# Nanobody substitutions against an SGNH domain-containing protein

The target was an SGNH domain-containing protein from Caenorhabditis.

Target sequence: MTKSNIQDDPVYKTMKTQMLKFIKNIKFKLYILDALPRHHRKIFDIVPLLKNHTSPEKIDKLMIKPDNFEMARKRHAQLIKDCNLEIPGKCVLVDYKPEFFQKSTNSYRYFDEKGISYWTQGHHLSPHGIEHVRHVWTDICRKL

Starting nanobody, numbered sequentially along the chain: EVQLVESGGGLVQAGGSLRLSCVASGITISDDFMAWYRQPPGNERDWVATIAYDNEVSADSVKGRFTVSRDNAKNTLYLQMNSLEPEDTATYYCWDSDNRIWGQGTLVTVSS

This is the structural model for those sequences.
């Protein structure tokens, strides 16, 4: 079924209703983390692939689930817009894309040069992944 | 009752071809991270090829000669082996990374 207006999307309507209730009850800003492509639901050992000189961009294609994360990003963009129309300056979008996206290969990279994953089996950042993005939050806190 | 069963191994002359099959039962493998490994006589198990979604990669030693594929309707993983060499002689194993299950293996012997 094709949707022509994001405001009519049932998923978006729920997000918006919940956001509007939440912003009435907080003193400062609401920080909303934008969507990234999901990794495969299970983390696999890529060391054999690296030892066999598999290019990182080919490994990226194996690791990244071919889903439509861009729809989630469209919803977050609209959510920020509607939040700030309600209370100017209240919502801030936080985006991890710069921390994972490789312009040279046009792909998201979810492991380091040693093959250590930034993610866990449950679609959460590992401790290694948290350290990789920590500066994003440190920078936000310095500006408060 | 969850199993991976390899078949298609056998004796083949150098330069020949074989297609190995790995049939899964008790699980659906269509979205799983699947791989082929091989264990040459007297040696460790080595990675051969991996498939996830519509993407596959192969080890340098078999690149261009071996192709991994999957038939979701048959719940089966394949390894097409072309231009076989005596060094390809090994027991070949199917691996499902998501379920952490090995098959029992199928022997491929390549004679000179």
């Amino acid at each position: 079924m094709t949707k022509s207006n994001i405001q009519d999307d049932p998923v978006y309507k729920t997000m918006k209703t919940q956001m509007l209730k939440f912003i009435k009850n907080i003193k400062f800003k609401l920080y909303i983390l934008d969507a990234l492509p999901r990794h495969h639901r299970k983390i696999f050992d890529i060391v054999p692939l690296l030892k066999n000189h598999t290019s990182p961009e080919k490994i990226d294609k194996l690791m990244i689930k071919p889903d439509n994360f861009e729809m989630a990003r469209k919803r977050h963009a609209q959510l920020i817009k509607d939040c700030n129309l309600e209370i100017p300056g209240k919502c801030v979008l936080v985006d991890y894309k710069p921390e994972f996206f490789q312009k040279s290969t046009n792909s998201y990279r979810y492991f380091d040069e040693k093959g250590i994953s930034y993610w866990t089996q449950g679609h959460h950042l590992s401790p290694h992944g948290i350290e990789h993005v920590r500066h994003v939050w440190t920078d936000i806190c310095r500006k408060l | 009752e969850v199993q991976l069963v390899e078949s298609g191994g056998g004796l083949v002359q150098a330069g020949g071809s074989l297609r190995l099959s790995c049939v899964a039962s008790g699980i659906t493998i269509s979205d799983d991270f699947m791989a082929w490994y091989r264990q040459p006589p007297g040696n460790e198990r080595d990675w051969v090829a991996t498939i996830a979604y519509d993407n596959e990669v192969s080890a340098d030693s078999v690149k261009g000669r071996f192709t991994v594929s999957r038939d979701n309707a048959k719940n089966t993983l394949y390894l097409q082996m072309n231009s076989l060499e005596p060094e390809d002689t090994a027991t070949y194993y199917c691996w499902d990374s998501d379920n952490r299950i090995w098959g029992q293996g199928t022997l491929v012997t390549v004679s000179s």

All structures and binding effects described here were predicted by computation, and none was measured in an experiment.

1. The first design made the substitution D32F in CDR1 of the starting nanobody, where D32 formed a salt bridge with target R41. The prediction suggested that D32F may render the binder far less potent, and no reliable pose emerged. Trading a charge pair for a bulky hydrophobic ring was a plausible cause. The starting sequence remained the template, the best design so far and the base for the next.

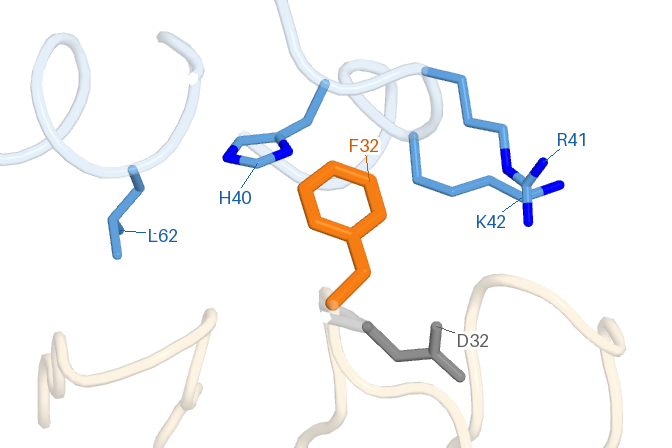
D32F near target H40, R41, K42 and L62, with the old side chain in gray, the new one in orange and target residues in blue. Only one of the repeated predictions is pictured each time, with dashes for its possible hydrogen bonds; the discussion ignores those that don't recur across predictions.

2. V57W replaced a CDR2 valine that rested against target L49, T54, K58 and L62. Given this substitution, the binder was expected to bind far worse. The complex could not be modeled with confidence, perhaps because tryptophan was too large for the space that valine filled.

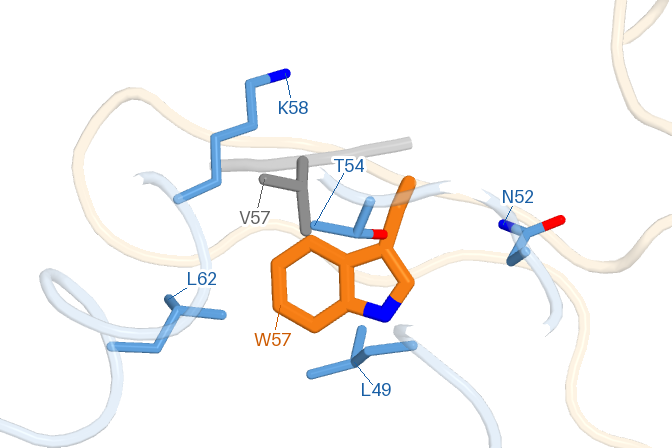
V57W with target L49, N52, T54, K58 and L62.

3. A59H enlarged a CDR2 alanine that touched target N52. When modeled, it appeared to enhance binding, and this design became the template. H59 still lay against N52, while binder D60 lost its hydrogen bond to target H53. A larger, polar side chain may have suited the asparagine, though the contacts did not clearly explain the gain.

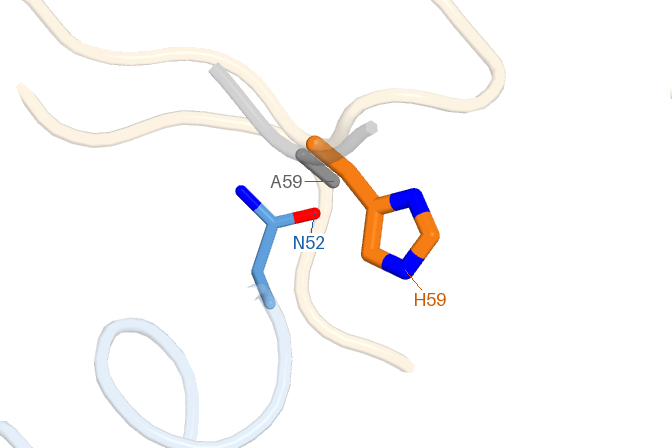
A59H beside target N52.

4. F33N removed a CDR1 ring that sat against target H40, F44, L62 and M63. All told, the variant was predicted to bind more weakly than the template and was dropped. N33 kept H40 and F44 but no longer reached L62 or M63, suggesting that these greasy side chains preferred a larger, nonpolar partner.

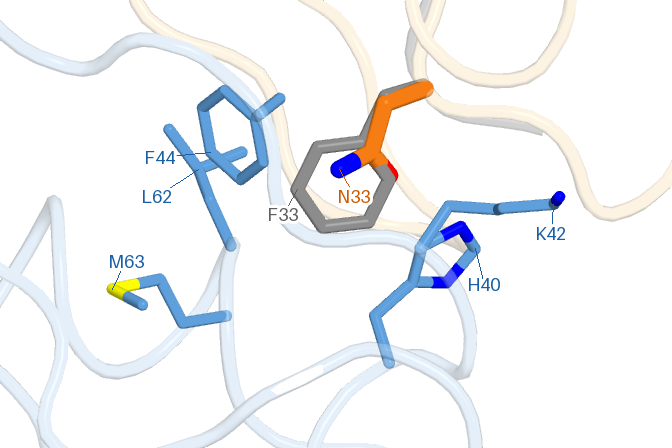
F33N with target H40, F44, L62 and M63.

5. R100I changed a CDR3 arginine that only grazed target Q121. The model indicated that it may make the binder less potent, so the arginine stayed. I100 found no lasting contact with the target, but losing so faint an interaction did little to explain the result.

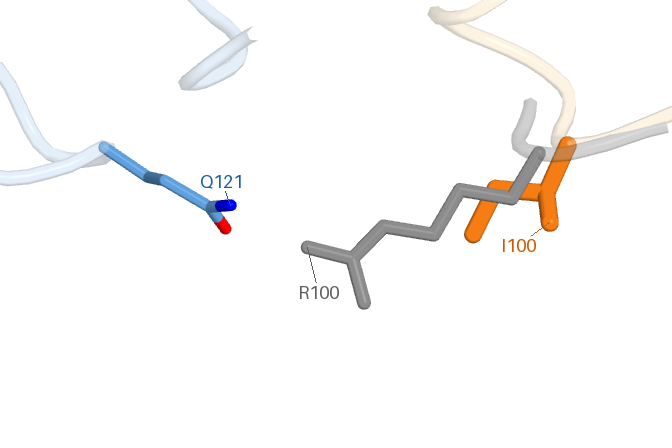
R100I and target Q121.

6. N55K/S97F altered N55 in CDR2, which leaned on target K61, and S97 in CDR3, which brushed target I43 and F44. With this pair, the binder was predicted to bind far worse, and neither substitution was kept. No dependable pose was found. Lysine may have been repelled by K61, or phenylalanine may have crowded the target surface, but the design could not separate these effects.

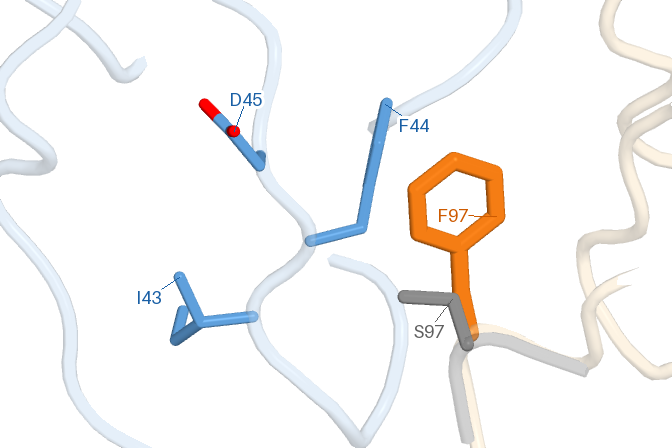
S97F, overlaid on the earlier design's pose, with target I43, F44 and D45.

7. V57F/S97F placed phenylalanines at binder V57, then touching target T54 and K58, and at S97, lightly touching target I43 and F44. In the model, the pair appeared to impair binding severely, leaving the template unchanged. The binder again lacked a convincing pose. Crowding would fit this result along with designs 2 and 6, although S97F was never tested alone.

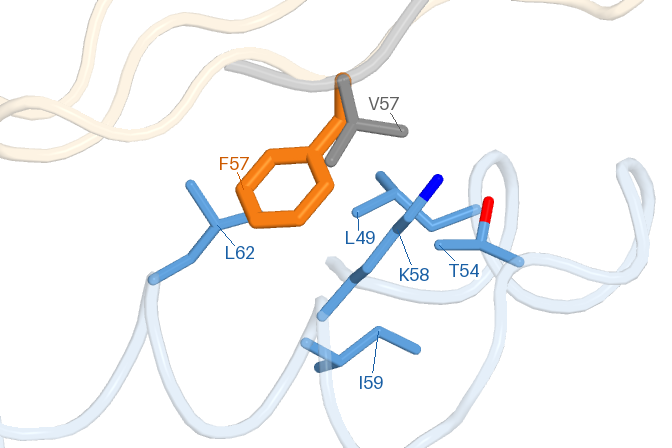
V57F, overlaid on the earlier design's pose, with target L49, T54, K58, I59 and L62.

8. F33H/R100F changed the binder ring that contacted target H40, F44, L62 and M63, together with the arginine at the edge of target Q121. Overall, the variant was computed to bind more weakly and was set aside. H33 kept H40 and F44 and hydrogen-bonded to the L62 backbone, but gave up the packing against L62 and M63. F100 made no stable contact. Either substitution could have been responsible, as both echoed earlier losses at these positions.

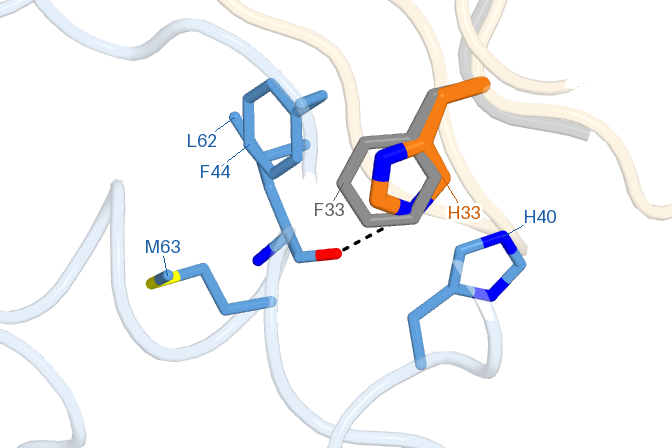
F33H with target H40, F44, L62 and M63.

9. D31T/Y53D paired substitutions in CDR1 and CDR2. Binder D31 just reached target H40, while Y53 hydrogen-bonded to H40 and lay against H40, K65 and P66. The prediction was that the pair may leave the binder about equally potent, so it was not adopted. T31 still skimmed H40, and D53 retained the hydrogen bond and the P66 contact. Nearby, binder N55 gained target L62 and V57 lost target T54. The tyrosine ring seemed dispensable, unless opposing effects had canceled out.

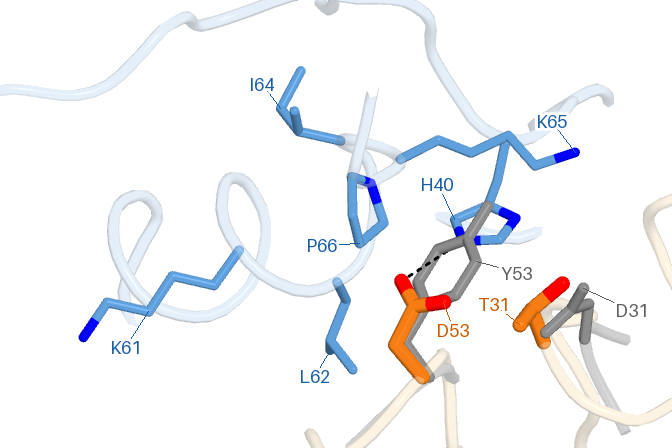
D31T/Y53D with target H40, K61, L62, I64, K65 and P66.

10. Y53N changed only that tyrosine, the partner of target H40, K65 and P66. Given asparagine here, the binder was expected to bind better, and the design became the template. N53 kept the H40 hydrogen bond and the P66 contact, and added hydrogen bonds to the backbone of target K61, L62 and I64. An amide can donate hydrogen bonds as well as accept them, which probably suited this stretch of backbone better than aspartate did. Among other shifts, the backbones of binder D31 and E56 bonded to target H40 and K58 respectively, while H59 lost contact with target N52.

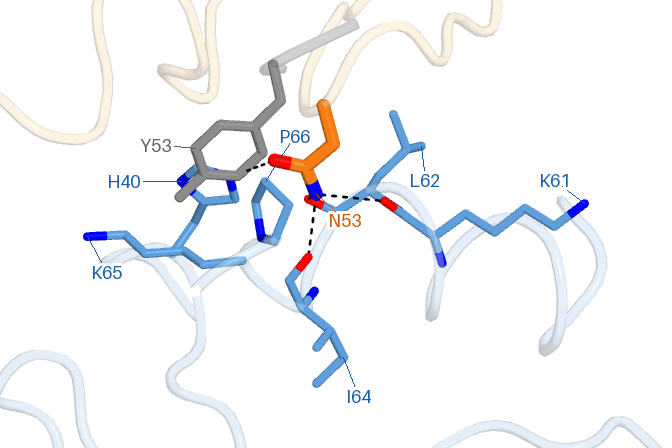
Y53N with target H40, K61, L62, I64, K65 and P66.

11. S97T/R100S altered CDR3. In the current template, S97 contacted target K42 and hydrogen-bonded to D45, while R100 lay against target R41 and K42, close to the positive charge of R41. As modeled, the pair appeared to weaken binding sharply and was discarded. S100 hydrogen-bonded to K42, but T97 only brushed K42 and F44, and the pose shifted. Target D45 lost its hydrogen bonds from binder positions 97 and 95 and its contact with F33, which may have been the main cost.

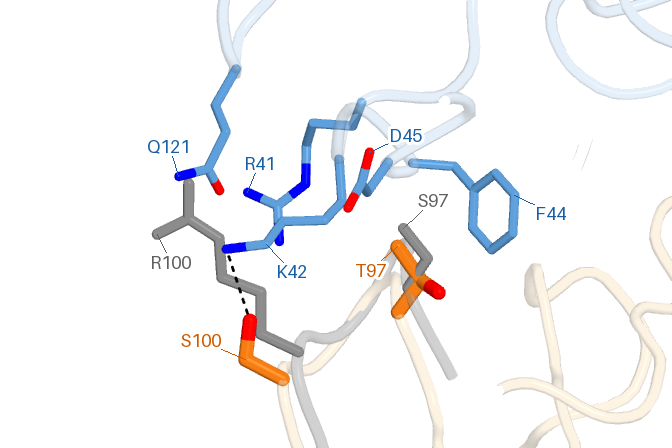
S97T/R100S with target R41, K42, F44, D45 and Q121.

12. E56D/R100G shortened a CDR2 glutamate whose backbone bonded to target K58, and removed the arginine beside target R41 and K42. On balance, the variant was predicted to bind more strongly, and both substitutions entered the template. D56 kept the backbone bond, G100 made only faint contact with R41 and K42, and binder F33 gained target M63. Relief of charge repulsion was a plausible reason, although neither substitution was tested alone and removing the arginine had not been enough in design 11.

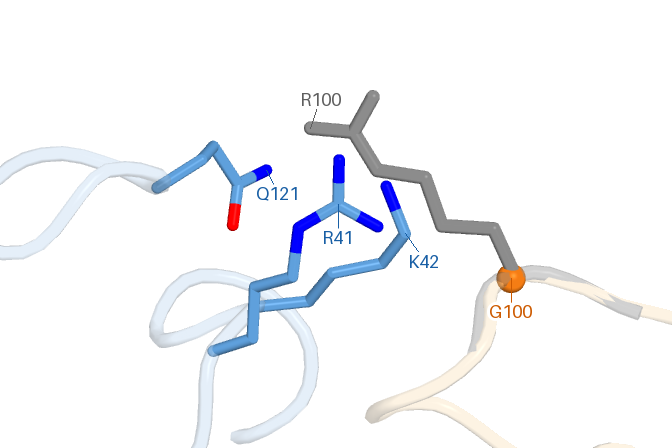
R100G with target R41, K42 and Q121.

13. D32K reversed the charge of a CDR1 residue that by now only skimmed target H40. The calculation suggested that it may render the binder less potent, and D32 was retained. K32 touched H40 just as lightly, so the contacts offered no explanation. A positive charge may have been unwelcome near the target's basic R41 and K42.

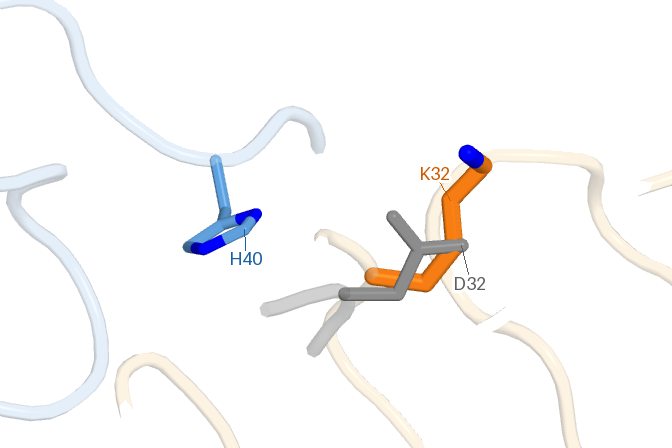
D32K beside target H40.

14. D31P/F33S changed binder D31, in slight contact with target H40 and P66, and F33, which nestled against target H40, D45, L62 and M63. With both substitutions, the binder was expected to bind far worse, so the template stood. No trustworthy pose was obtained. Serine removed the ring and proline may have distorted CDR1, but their separate effects were unknown.

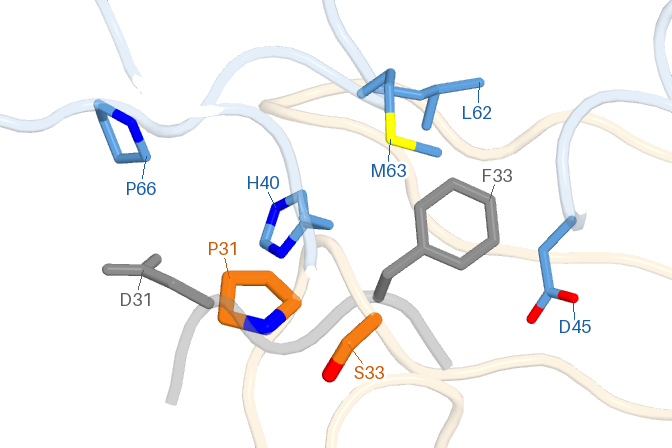
D31P/F33S, overlaid on the earlier design's pose, with target H40, D45, L62, M63 and P66.

15. D31L replaced only the aspartate on the fringe of target H40 and P66. Once modeled, it appeared to impair binding greatly and was not kept. L31 had no persistent contact, while binder F33 lost target M63 and binder D98 lost its packing against H40. Position 31 may therefore have mattered indirectly, with a small polar side chain helping to keep the loops in place.

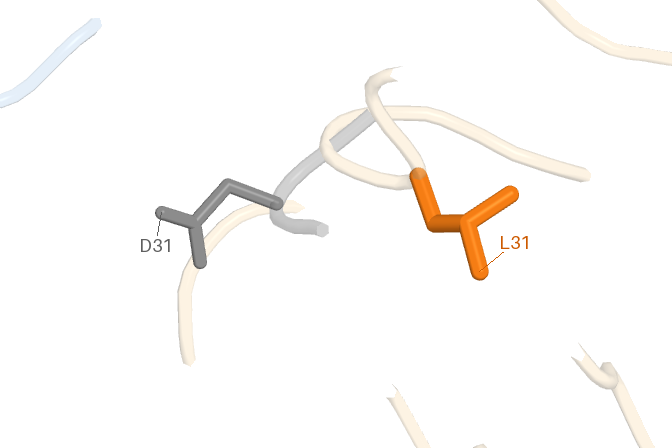
D31L, with the old binder overlaid on the new pose and no target residue near enough to draw.

16. D56L replaced the CDR2 aspartate whose backbone bonded to target K58. All told, the variant was predicted to bind far more weakly, and D56 stayed. L56 made no steady contact. Binder V57 regained target T54, but F33 lost target L62 and M63, and N55 also lost L62. Although the original bond came from the backbone, the side chain apparently influenced how the loop sat.

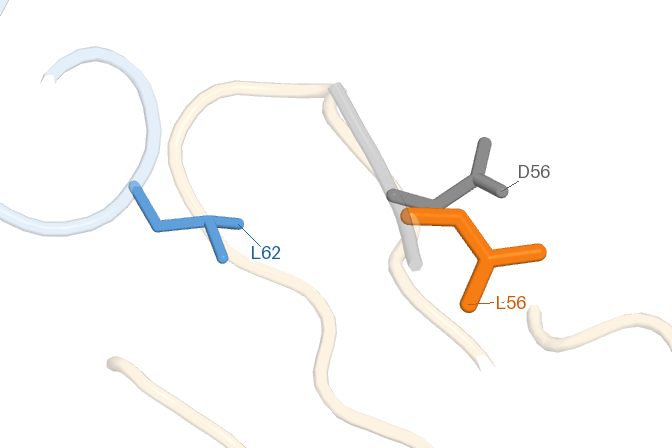
D56L with target L62.

The best design overall was design 12, which carried A59H/Y53N/E56D/R100G. It had a confidently modeled interface and was predicted to bind far better than the starting nanobody.

Final sequence: EVQLVESGGGLVQAGGSLRLSCVASGITISDDFMAWYRQPPGNERDWVATIANDNDVSHDSVKGRFTVSRDNAKNTLYLQMNSLEPEDTATYYCWDSDNGIWGQGTLVTVSS

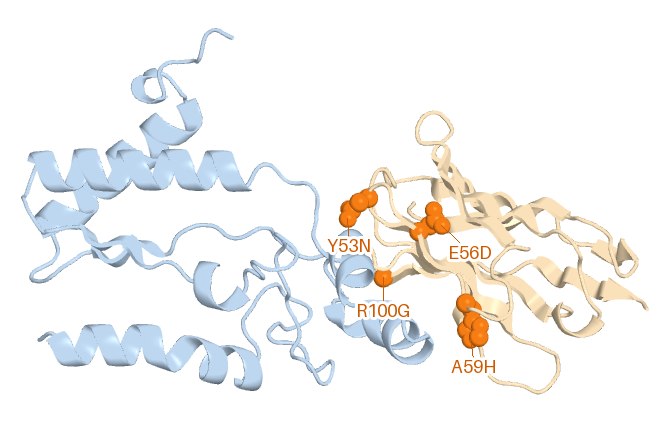
The whole final complex, with the target in pale blue, the binder in pale orange and the side chains that differ from the start as orange spheres.

Against this target, the predictions favored hydrophobic packing supported by compact polar residues. Binder F33, A52 and V57 gathered around target L62, while framework W47 covered target P48, L49 and N52. Position 33 did best with phenylalanine, and position 53 with an asparagine that bonded to target H40 and the nearby backbone. In CDR3, W95 and S97 hydrogen-bonded to target D45, and D98 engaged target H40 and the R41 backbone. Histidine at 59 was also favored, as was aspartate at 56 together with glycine at 100.

The predictions disfavored smaller polar residues at binder position 33, aromatic bulk at 57, phenylalanine or lysine at 32, and isoleucine at 100. Every design that altered S97 fared far worse, though each carried a second substitution. Leucine in place of D31 or D56 was also strongly disfavored, even though those acidic side chains made little direct contact with the target.